User: The target is a Fur family transcriptional regulator from Bacillales: MNSNIIDTVIARIKERGGRVTVQRLAIINVLMRLNHPTAEEIYHFMRDDFPTLSFTTVYNTLKSLKELGVVHEHYQDERSRFEITEEAHHHFHCIKCDKLIDISPDKISLQVTPEVEEEFSPIESRVMLEGVCPACRAQNKGKP

The starting design is a 94-residue minibinder: QFNLGLMKGILIIILDPGVSKKEKKMGVRAGARLFRGDPEAFRKFLKEELGLPEKIIEEIMKRLLKAKSMKDLEKRMWRVVVDDFPEELKKRLQ

Modelled complex:
Amino acid sequence: MNSNIIDTVIARIKERGGRVTVQRLAIINVLMRLNHPTAEEIYHFMRDDFPTLSFTTVYNTLKSLKELGVVHEHYQDERSRFEITEEAHHHFHCIKCDKLIDISPDKISLQVTPEVEEEFSPIESRVMLEGVCPACRAQNKGKP
Amino acid sequence: QFNLGLMKGILIIILDPGVSKKEKKMGVRAGARLFRGDPEAFRKFLKEELGLPEKIIEEIMKRLLKAKSMKDLEKRMWRVVVDDFPEELKKRLQ
Repeated sequence: MNSNIIDTVIARIKERGGRVTVQRLAIINVLMRLNHPTAEEIYHFMRDDFPTLSFTTVYNTLKSLKELGVVHEHYQDERSRFEITEEAHHHFHCIKCDKLIDISPDKISLQVTPEVEEEFSPIESRVMLEGVCPACRAQNKGKP
Repeated sequence: QFNLGLMKGILIIILDPGVSKKEKKMGVRAGARLFRGDPEAFRKFLKEELGLPEKIIEEIMKRLLKAKSMKDLEKRMWRVVVDDFPEELKKRLQ
């Protein structure tokens, strides 16, 4: 875990009225080391170091961190994937390897109709693209 | 699976006077597991991340490496962090 990121997370938890706990920091550490992991992947990664930690505790901790605005949840294909909250950005989901890849906000232009703007006054958008990632496309060499 | 930021965060929790003894014990257990998993990474953390004097680092490592079980390591970790070097560690965690 990068020390700057952990200091930021500690400050954010405290600013939002939460307590900093070993379990919350351990889960944040996994989020920094794995790429958009599921709760199950987080649990399995942590199991050897935190043998008393249950899957239910991992899931509930993730949801509480989401409520504090420290973690974002992306629901796709009947599974949730999690990441540490950063500036708004978009994602690409590879349908072959199931990886979730970050896309910078400036690489996607989204237009919302005036009707939607007037009716709902949207405050945020998050785009999920789906396709085959470059690594998986490279595995199909010989197919132009 | 040693992680420098996680170890730093654990020490902050253990040394925070507003944190319960139960939570401090949980932190000590986690810190002990990180140490056991990679003692040399822990030594490097004390030197490079915290900047502790070499004499203190050697004393800490000596005490922790003598542990005969995980439970003994937890007891030694508590003594090192809470009892013996709390002020030196607090100065370096700012």

How does it sit on the target?

Advisor: The binder's first helix lays L6 against target L25 and N29, and I13 against target V20, T21, V22 and L25, while K8 forms a salt bridge with target D7. From the second helix, E23 hydrogen-bonds to the backbone of target V22. All structures and outcomes here are computed predictions, not measurements.

User: How would L6E/A30N change engagement? Binder L6 rests on target L25 and N29, and A30, in helix 2, grazes target V22 and F50.

Advisor: Predicted engagement is far weaker, with no reliable bound arrangement. Burying a charge against target L25 is a plausible cause, though this step doesn't separate the swaps. The start remains the baseline.

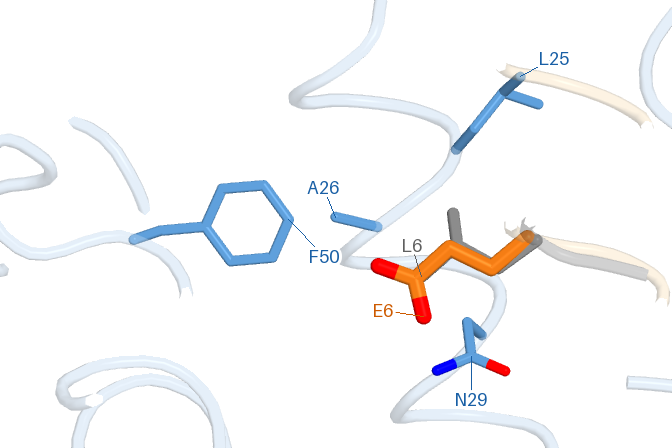
L6E is overlaid on the earlier pose near target L25, A26, N29 and F50, with the old side chain gray, the new one orange and target residues blue. In every panel, a dashed line is a polar contact in that particular model; the text goes by what most predictions agree on, which may be fewer bonds.

User: Would N3R/L6E make the complex more or less stable? Binder N3, in a loop just before L6, hydrogen-bonds to target N29 and the M1 backbone.

Advisor: Far less stable in the prediction, again without a convincing pose. Both steps share L6E, which casts suspicion on the glutamate without isolating it.

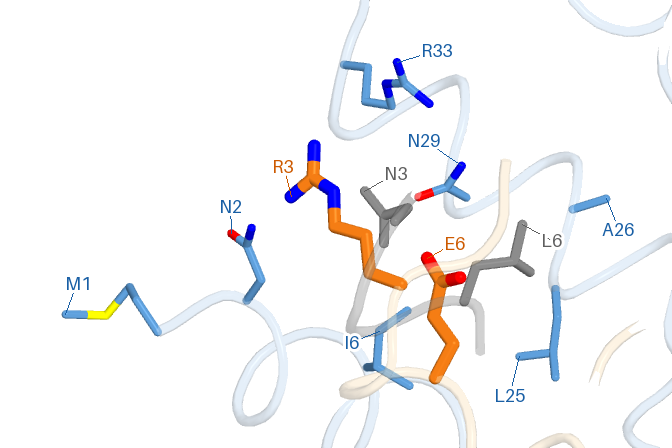
N3R and L6E are shown near target M1, L25, N29 and R33.

User: Is L4F/I10L enhancing, neutral or detrimental for affinity? In binder helix 1, L4 has no consistent contact and I10 only brushes target L25.

Advisor: Enhancing, as modelled, so this becomes the baseline. F4 now meets target M1, and L10 meets target V22. Either added hydrophobic contact could account for the gain.

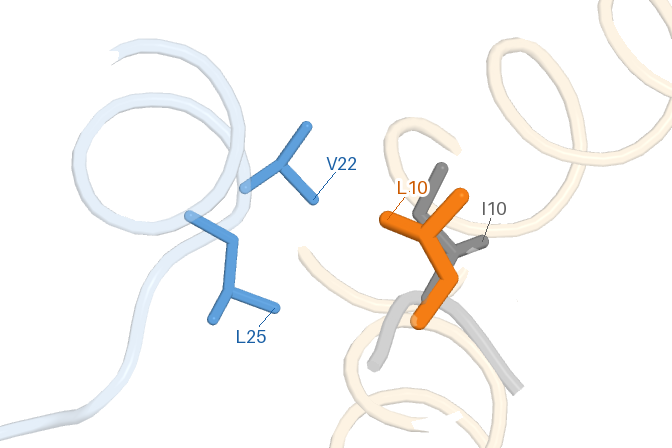
I10L is shown beside target V22 and L25.

User: What would E23D/E49Y do to engagement? Binder E23 touches target T21 and bonds to the V22 backbone, while E49, in helix 3, hydrogen-bonds to target S3.

Advisor: It weakens predicted engagement. D23 forms a salt bridge with target R19 instead, and Y49 leans on target S3 without the hydrogen bond. Aspartate may be too short to reach the backbone, but either swap could be responsible.

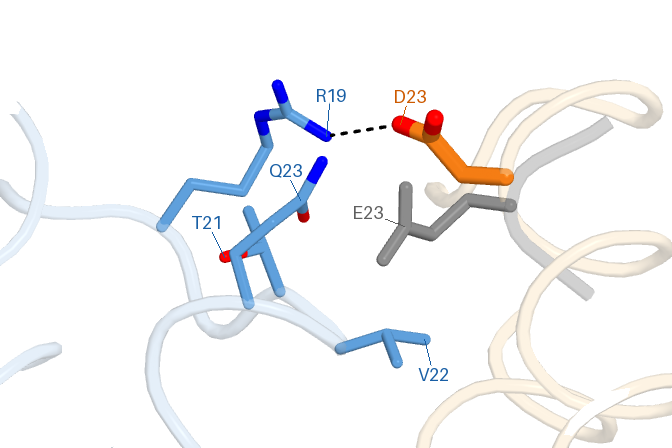
E23D is shown with target R19, T21, V22 and Q23.

User: If E23L alone replaced that glutamate at target T21 and V22, would the complex be more or less stable?

Advisor: The modelled complex is far less stable, with no dependable placement. Leucine's side chain cannot accept a hydrogen bond, which suggests that the link to the target backbone is an anchor.

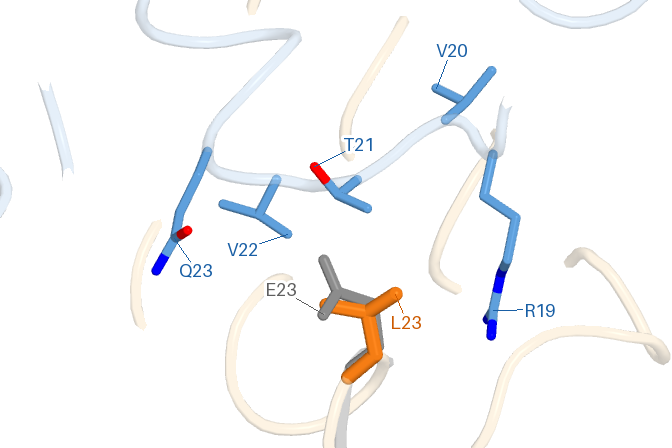
E23L is shown near target R19, T21 and V22.

User: How would you classify I13L for affinity? Binder I13, in helix 1, nestles among target V20, T21, V22 and L25.

Advisor: It is predicted to be enhancing and joins the baseline. L13 keeps the same partners, and binder I12 gains contact with target I10. Leucine branches farther from the backbone, which may suit both the helix and this patch.

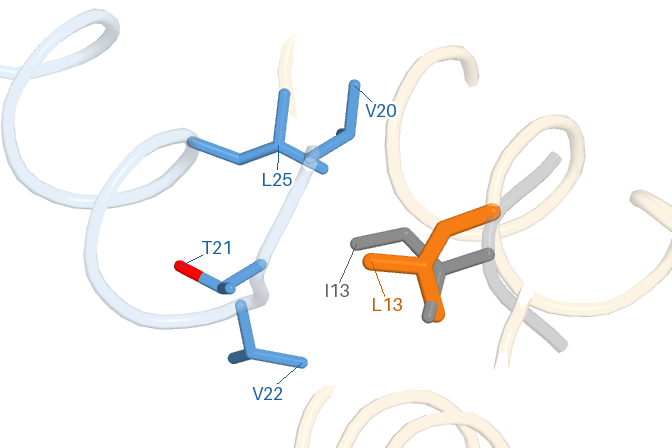
I13L is shown among target V20, T21, V22 and L25.

User: How would L13V, in that same patch, change engagement?

Advisor: Computed engagement falls sharply. V13 retains target V20 and T21 but loses V22 and L25, and binder E49 loses its bond to target S3. Valine seems too short to span the patch.

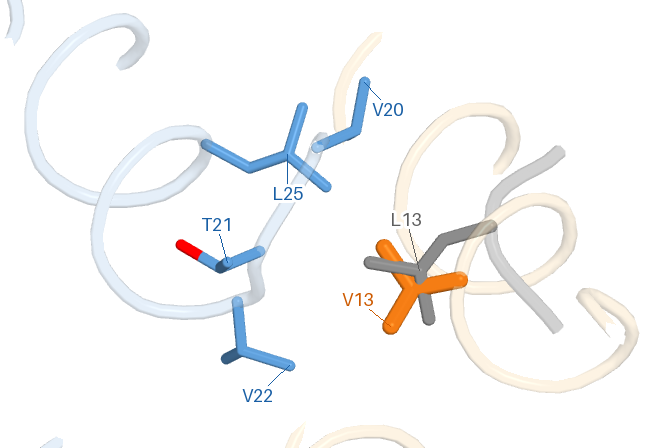
L13V is shown against target V20, T21, V22 and L25.

User: Would G27P/A30R raise or lower the complex's stability? In binder helix 2, G27 grazes target V22 and A30 now rests on target F50.

Advisor: Predicted stability is far lower, and no clear pose emerges. Proline may disrupt the helix, arginine may crowd target F50, or both.

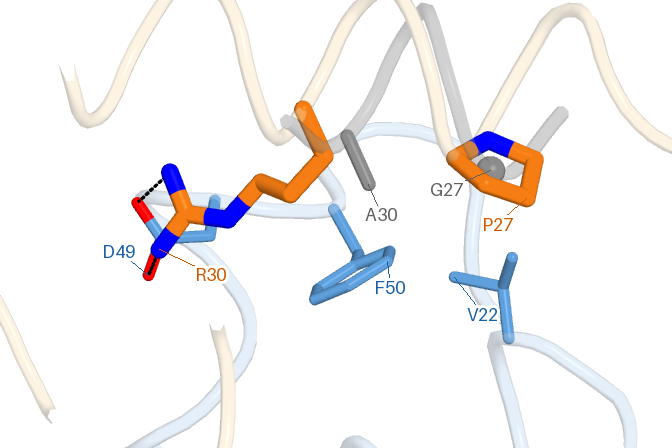
G27P and A30R are shown near target V22, D49 and F50.

User: Is G9V/M26W enhancing, neutral or detrimental? Binder G9, in helix 1, skims target I6, I10 and L25, and M26, in helix 2, now only brushes target V22.

Advisor: Strongly detrimental to expected affinity, leaving the binder's placement uncertain. Both swaps add bulk, perhaps where the proteins lie too close to admit it.

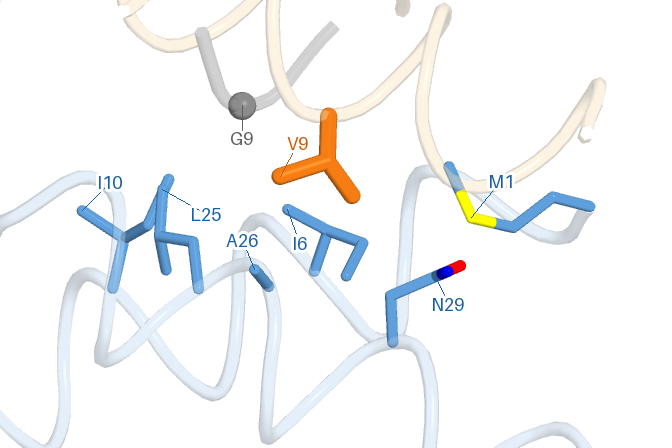
G9V is shown facing target I6, I10 and L25.

User: How would G5M/K8R affect engagement? In binder helix 1, G5 lightly contacts target S3 and I6, while K8 touches target I6 and pairs with D7.

Advisor: It strengthens predicted engagement, and both swaps enter the baseline. M5 reaches target N4, I6 and M32. R8 keeps the salt bridge and lies along target N4, I6 and D7. Methionine probably fills vacant space and arginine offers a broader surface, but their shares are unresolved.

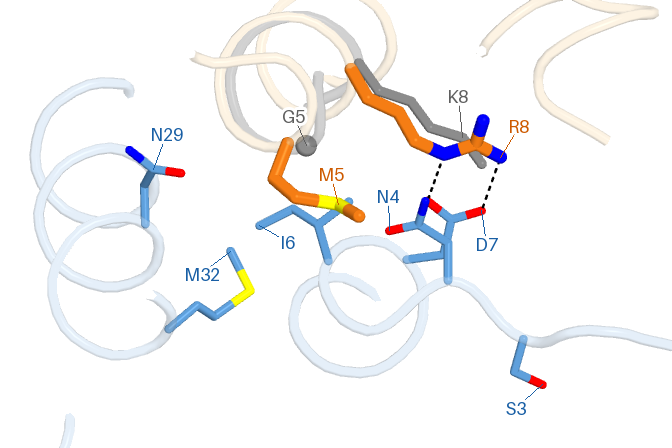
G5M and K8R are shown with target N4, I6, D7 and M32.

User: With L13I/R33K, is the complex more or less stable? Binder L13 covers target V20, T21, V22 and L25, and binder R33, in helix 2, hydrogen-bonds to the target D49 backbone.

Advisor: Less stable, by prediction. Both positions keep their partners, although binder N3 loses a hydrogen bond to target R33. These contacts don't reveal which swap matters.

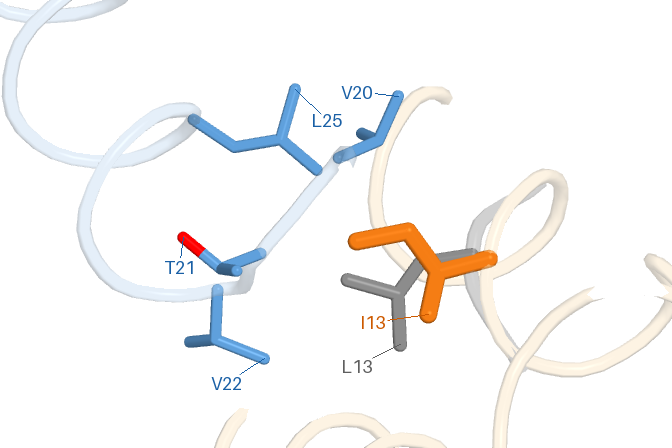
L13I is shown beside target V20, T21, V22 and L25.

User: How would you classify L13I alone, against those same target residues?

Advisor: Detrimental to computed affinity, so the baseline keeps leucine. I13 has the same partners, and binder R8 even adds target S3, so the contacts don't explain the drop. Isoleucine's branch near the backbone may fit less comfortably.

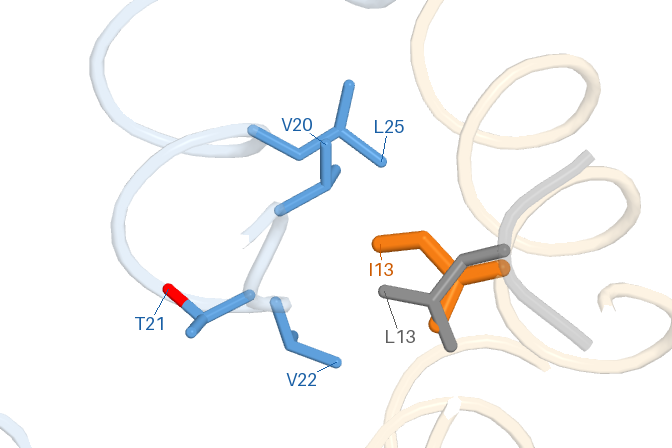
L13I is shown among target V20, T21, V22 and L25.

User: How would I12K change engagement? Binder I12, in helix 1, lies against target I10.

Advisor: Predicted engagement is about unchanged, and the baseline keeps I12. K12 still touches target I10 and adds a salt bridge to D7, while binder M5 picks up target N2. The bridge may add little because binder R8 already pairs with that aspartate.

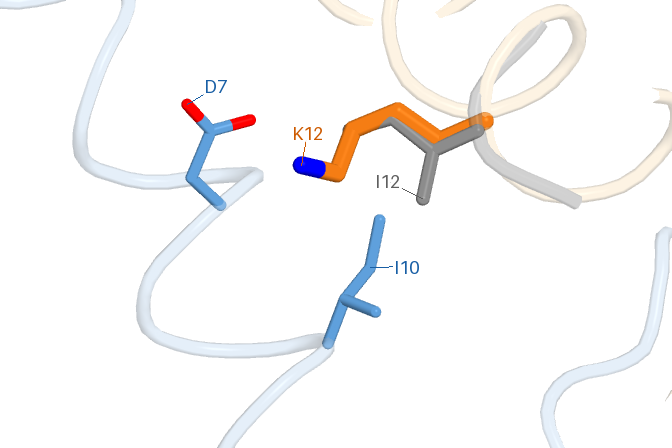
I12K is shown with target D7 and I10.

User: Would R8V/R33V leave the complex more or less stable? Binder R8 contacts target N4, I6 and D7, and binder R33 bonds to the target D49 backbone.

Advisor: Far less stable as modelled, with no trustworthy pose. Valine's side chain can supply neither the salt bridge nor the hydrogen bond, so either loss may contribute.

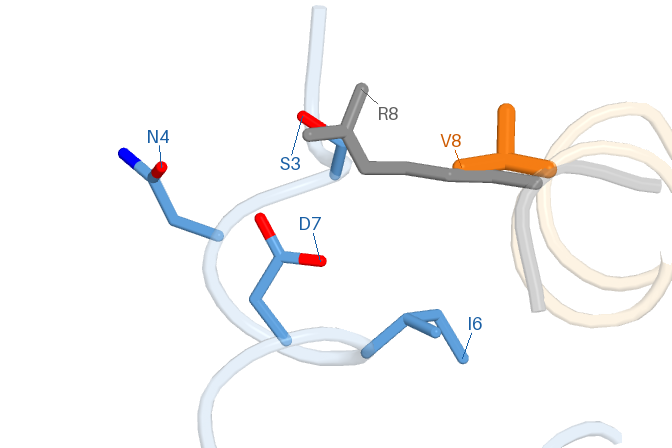
R8V is shown near target S3, N4, I6 and D7.

User: Is M5F/E23K enhancing, neutral or detrimental? Binder M5 sits on target N4, I6 and M32, and E23 holds target T21 and V22.

Advisor: Severely detrimental to predicted affinity, without a settled bound arrangement. Lysine cannot accept glutamate's hydrogen bond, consistent with the earlier swaps there, though the rigid phenylalanine may also fit poorly.

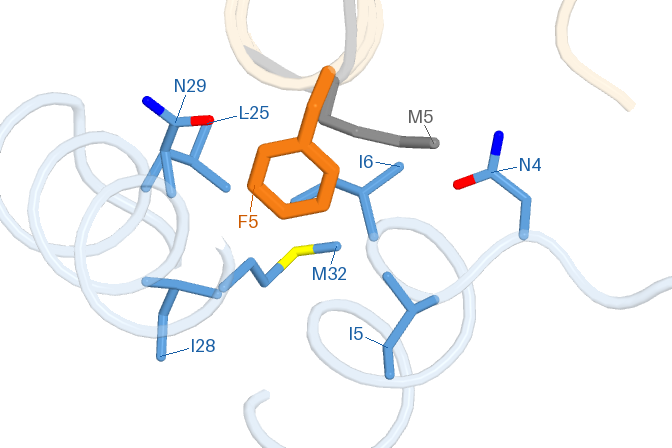
M5F is shown near target N4, I6 and M32.

User: What would M5N/R8I do to engagement? Both binder residues touch target N4 and I6, with M5 also on target M32 and R8 paired with target D7.

Advisor: Modelled engagement weakens greatly. N5 keeps target I6 and M32, while I8 keeps only target I6. Losing the salt bridge and the contacts with target N4 probably hurts, as may a polar residue on a hydrophobic patch.

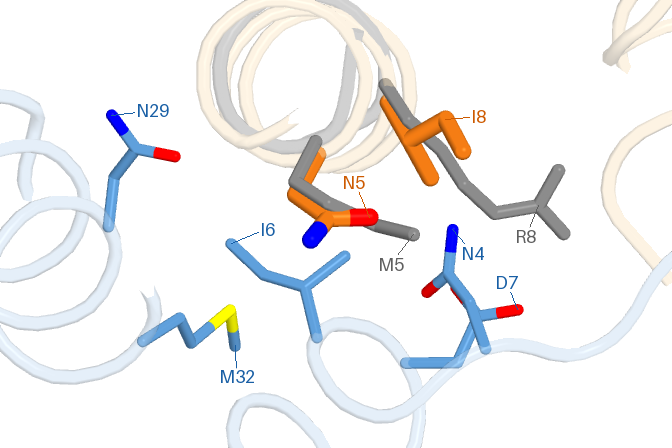
M5N and R8I are shown with target N4, I6, D7 and M32.

User: If R8Q alone replaced that arginine at target N4, I6 and D7, would stability rise or fall?

Advisor: It is predicted to fall steeply. Q8 touches only target I6. Glutamine is polar but uncharged, so this position appears to need a long, positive side chain.

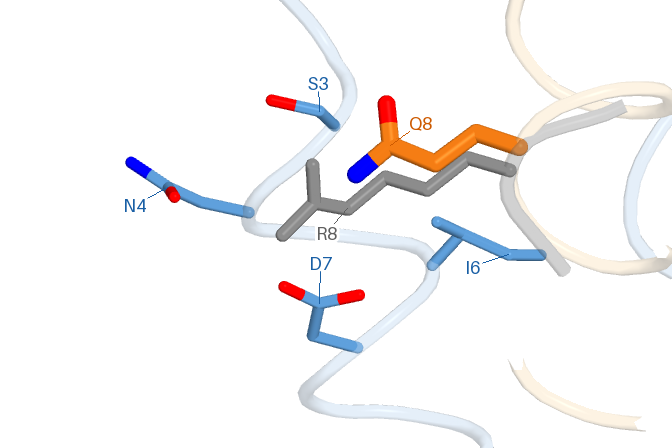
R8Q is shown beside target S3, N4, I6 and D7.

User: How would you classify G9F/L93V? Binder G9 skims target I6, I10 and L25, and L93, in helix 5, grazes target D7.

Advisor: Strongly detrimental to expected affinity, with no credible pose. A ring at position 9 may push the helix off the target. That fits G9V/M26W, although neither step isolates the glycine.

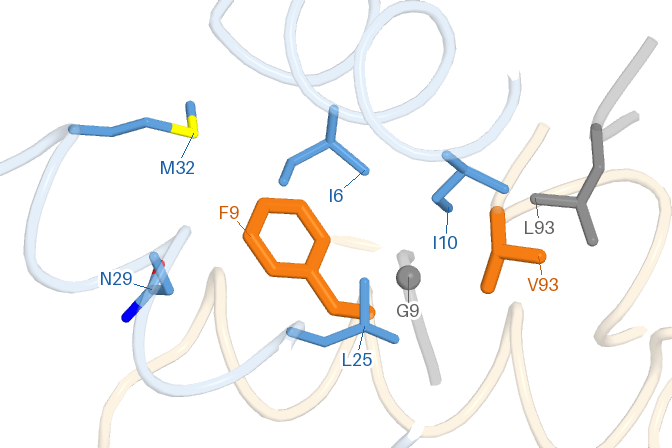
G9F and L93V are shown with target I6, I10 and L25.

User: How would E49R change engagement? Binder E49, in helix 3, now hydrogen-bonds to target N4.

Advisor: Computed engagement stays about the same, so the baseline stands. R49 makes no lasting target contact, suggesting that the hydrogen bond is dispensable.

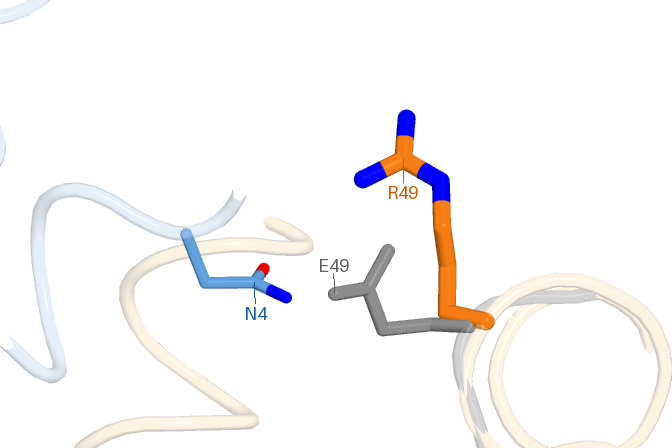
E49R is shown near target N4.

User: Which design comes out best?

Advisor: The one carrying L4F/G5M/K8R/I10L/I13L, which is predicted to bind far better than the start and has a confidently modelled interface.

Its sequence is: QFNFMLMRGLLILILDPGVSKKEKKMGVRAGARLFRGDPEAFRKFLKEELGLPEKIIEEIMKRLLKAKSMKDLEKRMWRVVVDDFPEELKKRLQ

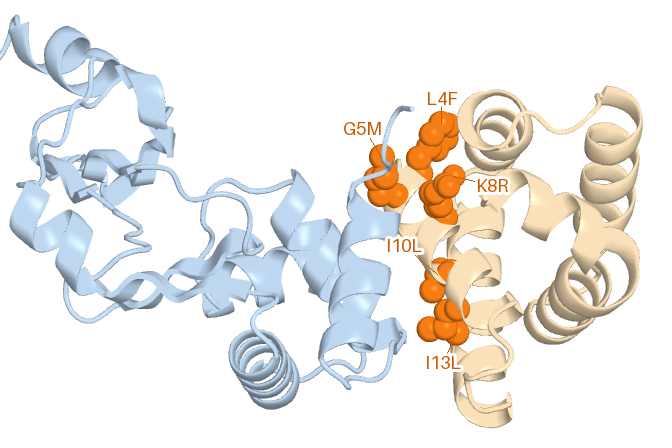
The whole final complex shows the target in pale blue and the binder in pale orange, with side chains that differ from the start as orange spheres.

User: What does this target want from a binder?

Advisor: The predictions favor a hydrophobic face on binder helix 1: M5 against target I6 and M32, L6 against L25 and F50, L10 against V22, and L13 across V20, T21, V22 and L25. Leucine at 13 has the most direct support, beating isoleucine and valine, while the evidence for the others comes from paired swaps.

They also favor two polar anchors, a long positive side chain at binder position 8 for target D7, and glutamate at 23 for the target V22 backbone. Binder positions 12 and 49 tolerate the positive residues tried. Avoid removing either anchor or shortening L13, and, more tentatively, avoid charge at 6, bulk at 9 and proline in helix 2.